Researcher: The target is a DUF2283 domain-containing protein: MKTCYDKEVDVLLIKLSNDKPEYGEDIGEGVIVHFSKEKLPVEIEILGAKRYLVTWLEQALEVSPDKKRLANLLSTTTS

The starting nanobody, numbered sequentially along its chain, is: QVQLQESGGGLVQAGGSLRLSCAASGRTFSIYIMGWFRQAPGKEREFVAAIYWKVGLAKYVDSVKGRFTISRDNSKNTVYLEMNSLKPEDTAVYYCGALPGGSLVRVQPEDVDYWGQGTQVTVSS

Co-folded model of the target and the binder:
């Protein structure tokens, strides 16, 4: 499994196999699954990936036993 | 099974503007990328701009940012390239390409499944 992130367009691409992607389907919320000719999933494409990363970090802060440590890390990366 | 037809090329003076069109016909896919590529004499075909068909998110090669705008009209199955502030180095044959399984992360000529025949753009100094 390989991931590629393009910061210019904020798109995260997750490769599930080396098969050629033949077509894609929009499954909602900016997530596209690409399929091979055999209709097997080969890639996941996430449009607006920063939004998902922020959401993941917010959820991690809620369940983290050390919310202060995580919040401090976020503060030091904003300058 | 997808056919692409470019139009709108021509001769224009430096600093001028052109609008290219690419009409798609035949079998369409639920999600794909449409793109513009160009090939100058003696050079390989290169990426210019691409757009997601349904969401309008676009990517450009650095040399055309701020000057070119890609757009689409889904009701007409047509993609446009508005080219402003044209320079002599923009002179090339411009090709429309369709990438049914493509992604803006990887938009190169080898990712194109269907090509149009091209339209000549010539920018005189």
């Amino acid at each position: 499994m390989k991931t590629c992130y393009d910061k210019e367009v904020d798109v995260l691409l997750i490769k599930l196999s080396n098969d050629k992607p033949e077509y894609g389907e929009d499954i909602g919320e900016g997530v596209i699954v690409h399929f091979s000719k055999e209709k097997l999933p080969v890639e996941i494409e996430i449009l607006g990936a920063k939004r998902y990363l922020v959401t993941w970090l917010e959820q991690a802060l809620e369940v983290s036993p050390d919310k202060k440590r995580l919040a401090n890390l976020l503060s030091t990366t904003t300058s | 099974q997808v056919q692409l037809q470019e139009s709108g090329g021509g001769l224009v003076q430096a600093g001028g503007s052109l609008r290219l069109s690419c009409a798609a016909s035949g079998r369409t896919f639920s999600i794909y990328i449409m793109g513009w590529f160009r090939q100058a004499p003696g050079k390989e075909r290169e990426f210019v701009a691409a757009i997601y068909w349904k969401v309008g998110l676009a990517k450009y090669v650095d040399s055309v940012k701020g000057r070119f705008t890609i757009s689409r009209d889904n009701s007409k199955n047509t993609v446009y390239l508005e080219m402003n502030s044209l320079k002599p180095e923009d002179t090339a044959v411009y090709y429309c390409g369709a990438l049914p399984g493509g992604s803006l992360v990887r938009v190169q000529p080898e990712d194109v499944d269907y090509w149009g025949q091209g339209t000549q753009v010539t920018v005189s100094s």

Modeller: None of these binders has been made or tested, so every structure and binding effect is a prediction.

Researcher: What does L57I do in the binder's CDR2?

Modeller: Predicted affinity is essentially unchanged, so the starting design remains the running best. Leu57 only grazes the target's Val9, Val11 and Leu47, while isoleucine settles against Val9. Reshaping this hydrophobic side chain seems to offer little.

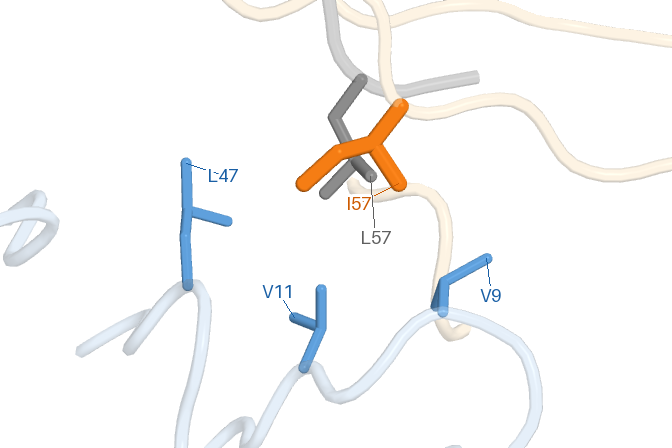
L57I near the target's Val9, Val11 and Leu47, with the old side chain gray, the new one orange and target residues blue. Dashes in these pictures mark polar contacts in a single prediction; the discussion ignores those that don't recur across predictions.

Researcher: And L57E+K59D, both in CDR2?

Modeller: That is predicted to bind much worse. The binder's Lys59 forms a salt bridge with the target's Asp6 and touches Val9. The variant's placement is uncertain, but adding acids near the target's Asp6, Glu8 and Asp10 plausibly turns attraction into repulsion.

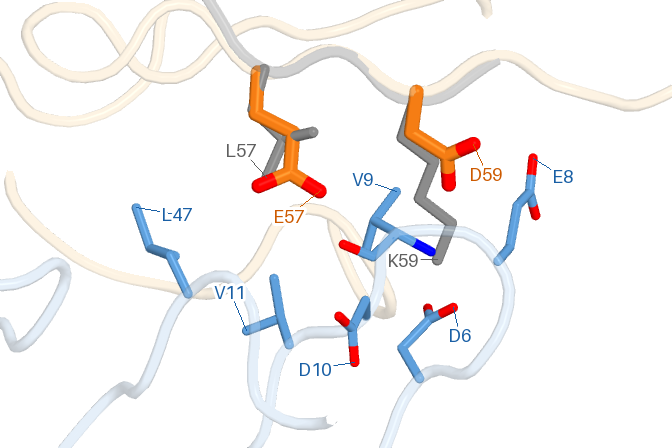
L57E+K59D overlaid on the earlier pose, near the target's Asp6, Glu8 and Asp10.

Researcher: What about L104N in CDR3?

Modeller: It ranks lower. The binder's Leu104 rests against the target's Val9, and polar asparagine probably suits that greasy contact poorly, though the variant cannot be placed reliably.

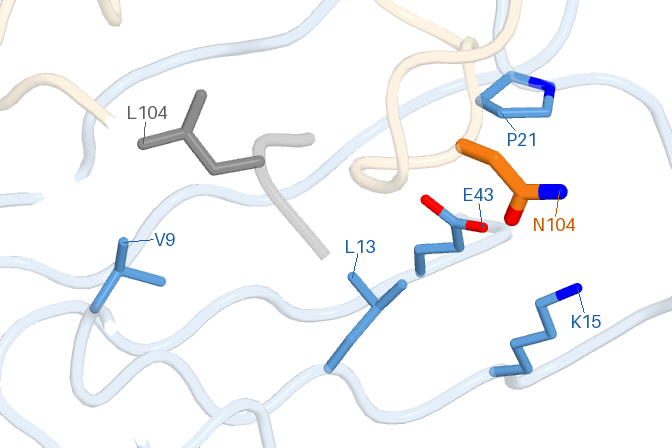
L104N overlaid on the earlier pose, with the target's Val9, Leu13 and Glu43.

Researcher: How does K59H+S103H fare?

Modeller: Predicted affinity is lower, and the binding geometry is unclear. Histidine is shorter than the binder's Lys59 and mostly neutral, a weak partner for the target's Asp6. It is also bulkier than CDR3's Ser103, which touches the target's Leu13 and hydrogen-bonds to Glu45. Either swap could be responsible.

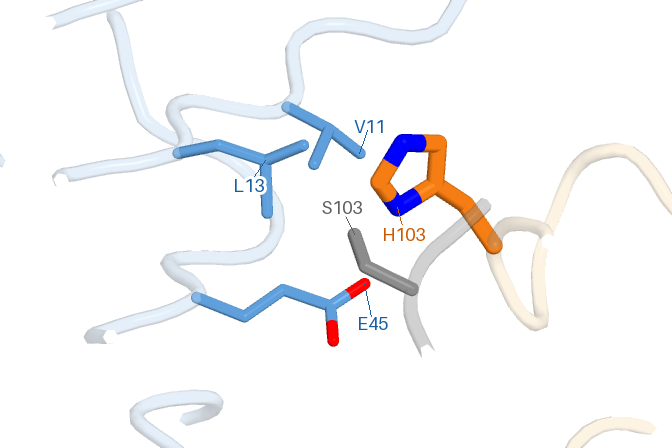
S103H beside the target's Val11, Leu13 and Glu45.

Researcher: Suppose the swaps are L57V+S103D?

Modeller: The pair is predicted to bind worse, with no dependable structure. Valine shortens a side chain that hardly reaches the target, while aspartate would replace the binder's hydrogen bond to the target's Glu45 with a like charge. I suspect repulsion, but neither swap is isolated.

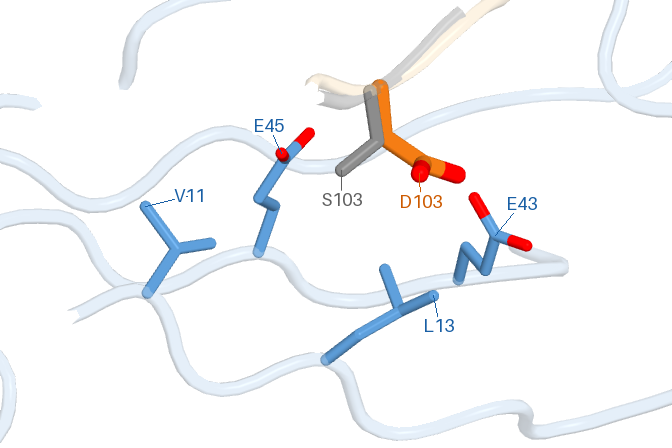
S103D near the target's Leu13, Glu43 and Glu45.

Researcher: What happens with L104Y+R106N in CDR3?

Modeller: It ranks lower. The binder's Arg106 lies against the target's Leu13 and pairs with Glu43, and asparagine lacks both its reach and its charge. Tyrosine may also fit poorly by the target's Val9, although the new contacts are unresolved.

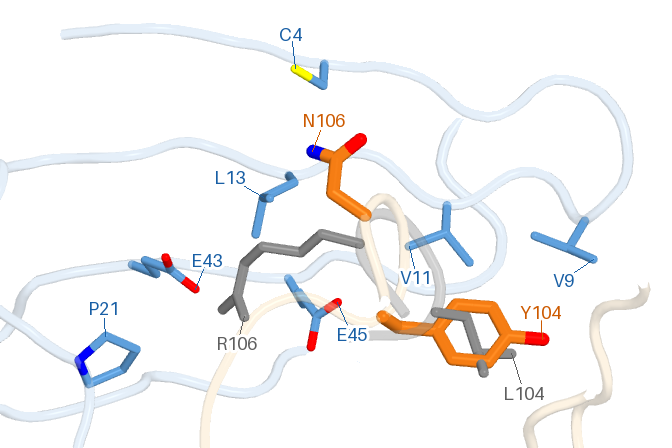
L104Y+R106N with the target's Val9, Leu13 and Glu43.

Researcher: And K59P+S103D?

Modeller: Predicted affinity is much lower. Proline cannot form the salt bridge to the target's Asp6 and may distort the binder's strand, while aspartate again threatens repulsion from the target's Glu45. Both are inferences, since the pose is doubtful. The starting design is still the running best.

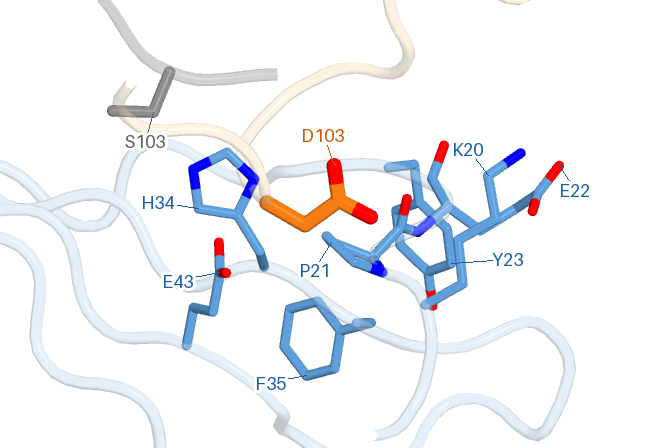
S103D overlaid on the earlier pose, with the target's Tyr23, His34 and Glu43.

Researcher: What does I31Q+D113G do across CDR1 and CDR3?

Modeller: It ranks about level and is not kept. Neither residue at binder position 31 engages the target steadily. The binder's Asp113 pairs with the target's Lys20 but sits near Glu22, so glycine removes an attraction and a repulsion that may cancel. The binder's Ser103 also slips off the target's Leu13.

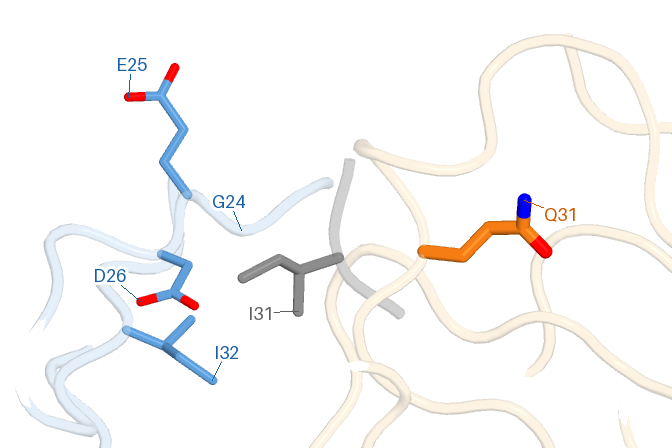
I31Q near the target's Gly24, Glu25, Asp26 and Ile32.

Researcher: How about Y32H+D113Q, in those same loops?

Modeller: This is predicted to bind better and becomes the running best. The binder's Tyr32 has no lasting contact, whereas the smaller His32 leans on the target's His34 and hydrogen-bonds to Glu45. Neutral Gln113 gives up the bridge to the target's Lys20 but avoids repelling Glu22. The binder's Tyr52 also gains contact with the target's Val11. The credit cannot be divided between the swaps.

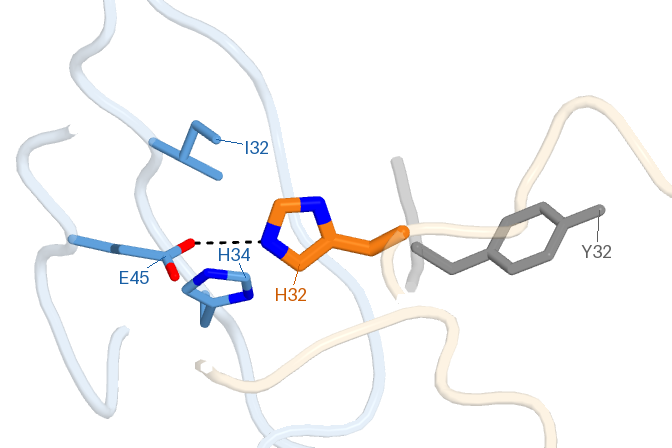
Y32H beside the target's Ile32, His34 and Glu45.

Researcher: On that background, what does L57R do?

Modeller: Predicted affinity is higher, so it is carried forward. Where the binder's leucine merely brushes the target's Val9, arginine reaches Asp10 and forms a salt bridge. A long, positive side chain seems to suit this acidic stretch, even though the binder's Ser103 loses its hydrogen bond to the target's Glu45.

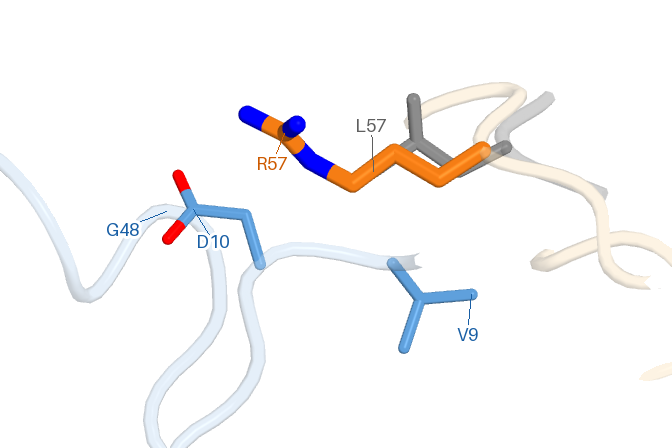
L57R with the target's Val9, Asp10 and Gly48.

Researcher: What about Y52L+V105I, in CDR2 and CDR3?

Modeller: It ranks far lower. The binder's Tyr52 covers the target's Val11, Glu45 and Leu47 and hydrogen-bonds to Glu45, but leucine retains only Leu47. Ile105 keeps valine's contacts with the target's Asp6, Val11 and Leu13 and adds Cys4. Losing the tyrosine is therefore the likelier cause, though contacts with the target's Glu8 are lost too.

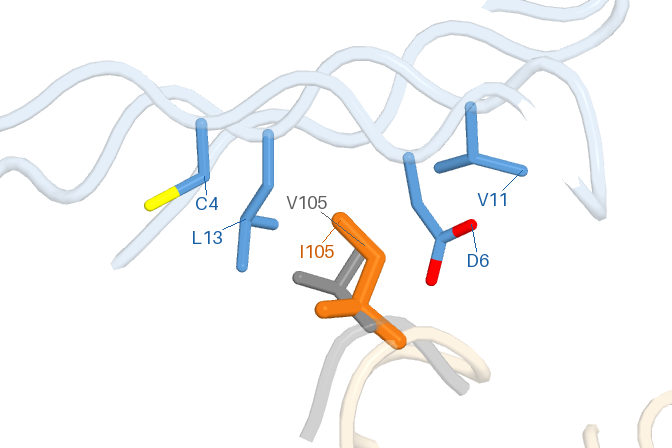
V105I among the target's Cys4, Asp6, Val11 and Leu13.

Researcher: And V55W in CDR2?

Modeller: It is predicted to bind better and is the new running best. The binder's Val55 touches the target's Leu47, while tryptophan spreads across Val11, Leu47 and Gly48, probably burying more hydrophobic surface. The binder's Arg57 now hydrogen-bonds to the backbone of the target's Val9, and Ser103 regains its bond to the target's Glu45.

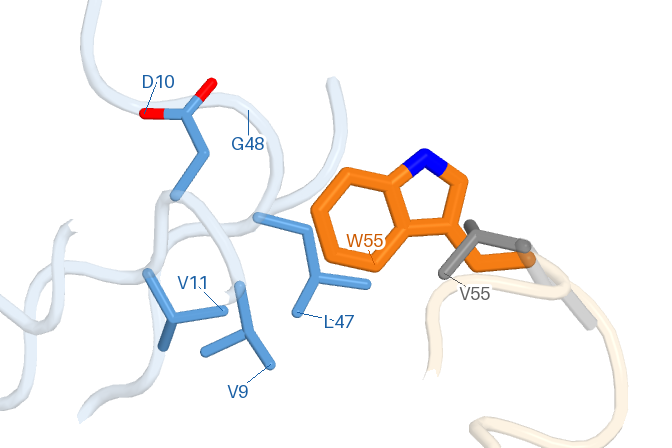
V55W with the target's Val9, Val11, Leu47 and Gly48.

Researcher: What follows from R57G?

Modeller: Predicted affinity is lower. Glycine loses the binder's hydrogen bond and packing at the target's Val9, and neighbouring Trp55 comes away from the target's Gly48. Arginine may thus both grip the target and steady its own loop.

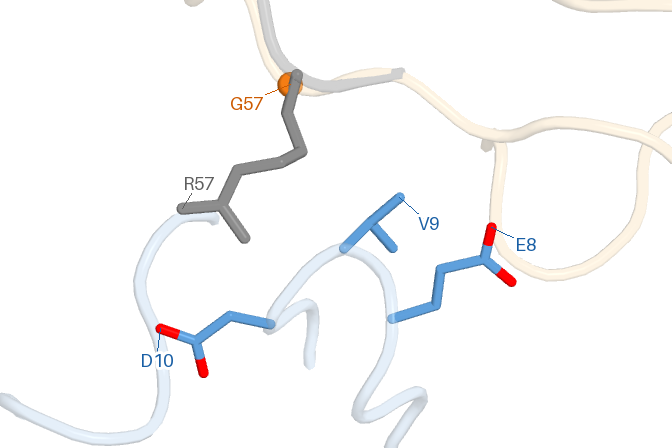
R57G near the target's Glu8, Val9 and Asp10.

Researcher: How does G101I+E110L do in CDR3?

Modeller: It ranks lower. The binder's Gly101 only skims the target, whereas isoleucine presses against Pro21, Tyr23 and His34. However, the binder's Pro100 and Gly102 lose backbone hydrogen bonds to the target's Gly24 and His34, and Leu110 lacks glutamate's backbone bond to the target's Lys20. The added bulk may displace the loop, though the swaps are not separated.

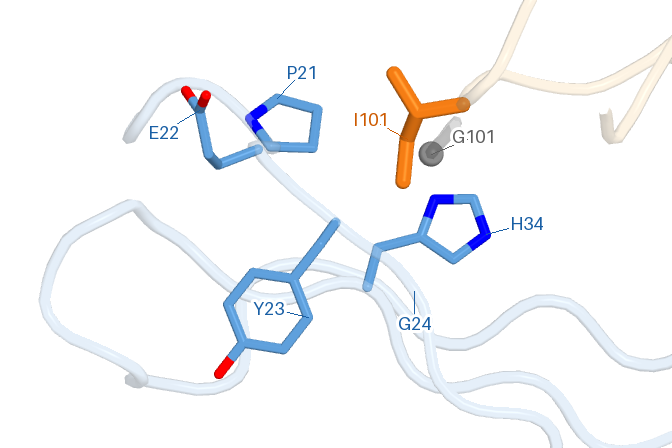
G101I beside the target's Pro21, Tyr23, Gly24 and His34.

Researcher: And R106L+D111N, also in CDR3?

Modeller: This pair is predicted to bind better, and both swaps join the running best. By this round the binder's Arg106 has no stable partner, while leucine nestles against the target's Leu13 and Lys15, whose long stem offers nonpolar surface. Asn111 drops only a faint contact with the target's Lys20, and the binder's Tyr52 and Trp55 gain contact with the target's Val9. Leucine is the likelier contributor, but is not isolated.

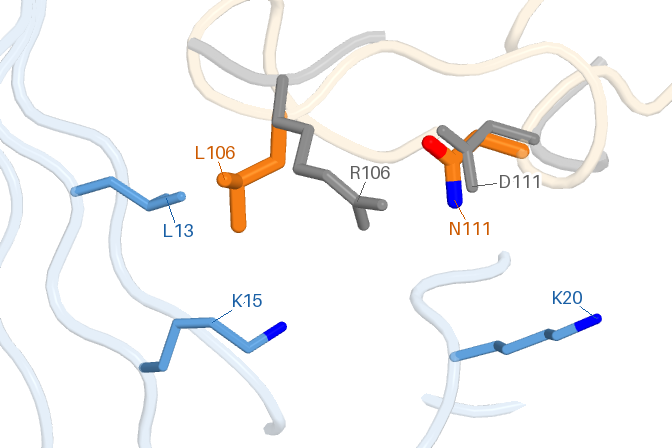
R106L+D111N with the target's Leu13, Lys15 and Lys20.

Researcher: What does the conservative swap K59R do?

Modeller: Predicted affinity is lower. Arginine keeps the salt bridge to the target's Asp6 but loses lysine's contact with Glu8. The binder's Tyr60 loses its backbone hydrogen bond to that glutamate, and Tyr52 and Trp55 leave the target's Val9. Charge alone seems insufficient, and the broader tip may disturb the fit.

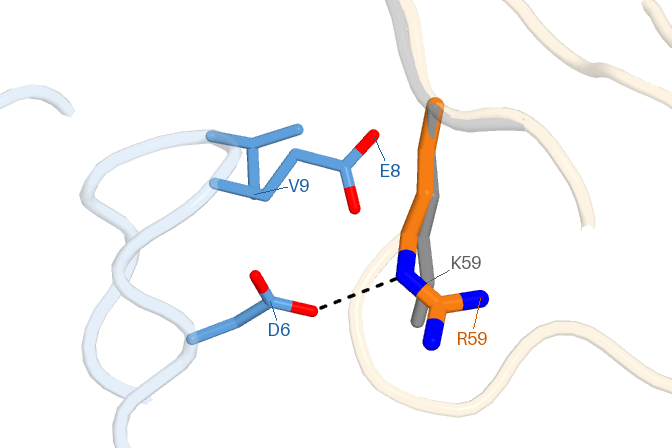
K59R beside the target's Asp6, Glu8 and Val9.

Researcher: What about Y52F+A58S in CDR2?

Modeller: It is predicted to bind much worse. Phenylalanine stays against the target's Val11, Glu45 and Leu47, but loses Val9 and has no hydroxyl to bond with Glu45. The binder's Ser58, like alanine, scarcely meets the target. New backbone hydrogen bonds from CDR3 to the target's Glu43 and Glu45 do not compensate. Both rounds that replace Tyr52 point to its hydroxyl, although each includes another swap.

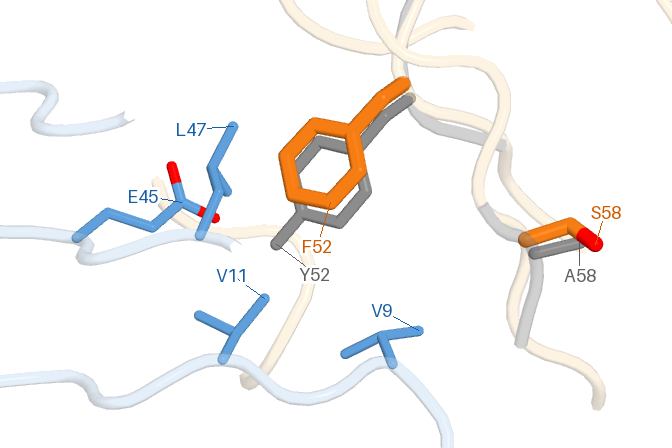
Y52F+A58S with the target's Val9, Val11, Glu45 and Leu47.

Researcher: Which design comes out best overall?

Modeller: The one carrying Y32H+V55W+L57R+R106L+D111N+D113Q, which has a confidently modelled interface and is predicted to bind far better than the start: QVQLQESGGGLVQAGGSLRLSCAASGRTFSIHIMGWFRQAPGKEREFVAAIYWKWGRAKYVDSVKGRFTISRDNSKNTVYLEMNSLKPEDTAVYYCGALPGGSLVLVQPENVQYWGQGTQVTVSS

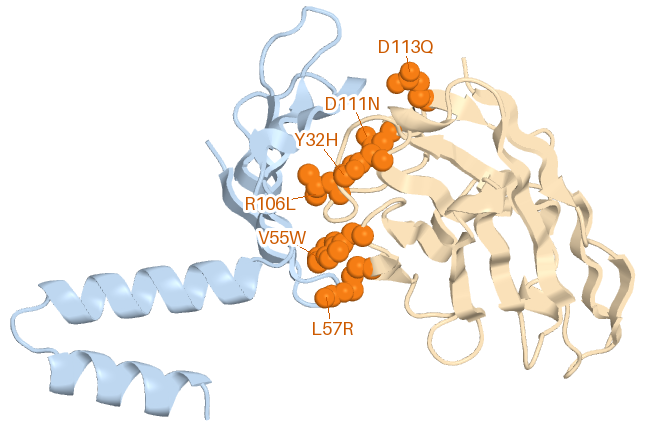
The final complex, with the target pale blue, the binder pale orange and side chains that differ from the start as orange spheres.

Researcher: So what does this target want from a binder?

Modeller: The predictions favor hydrophobic cover for the target's Val9, Val11, Leu13 and Leu47, supplied by the binder's aromatic Tyr52 and Trp55 and aliphatic Val105 and Leu106. The target's Glu45 suits hydrogen-bond donors: the binder's His32, Tyr52 and Ser103. Its acidic stretch from Asp6 to Asp10 suits positive side chains, namely the binder's Arg57, Lys59 and framework Lys65. Neutral Gln113 on the binder hydrogen-bonds to the target's Glu22.

The predictions argue against replacing the binder's Lys59, even with arginine, trimming position 57 to glycine, or putting asparagine at 104. More tentatively, because the evidence comes from paired swaps, they disfavor losing Tyr52's hydroxyl, placing acids at 57, 59 or 103, and adding bulk at Gly101.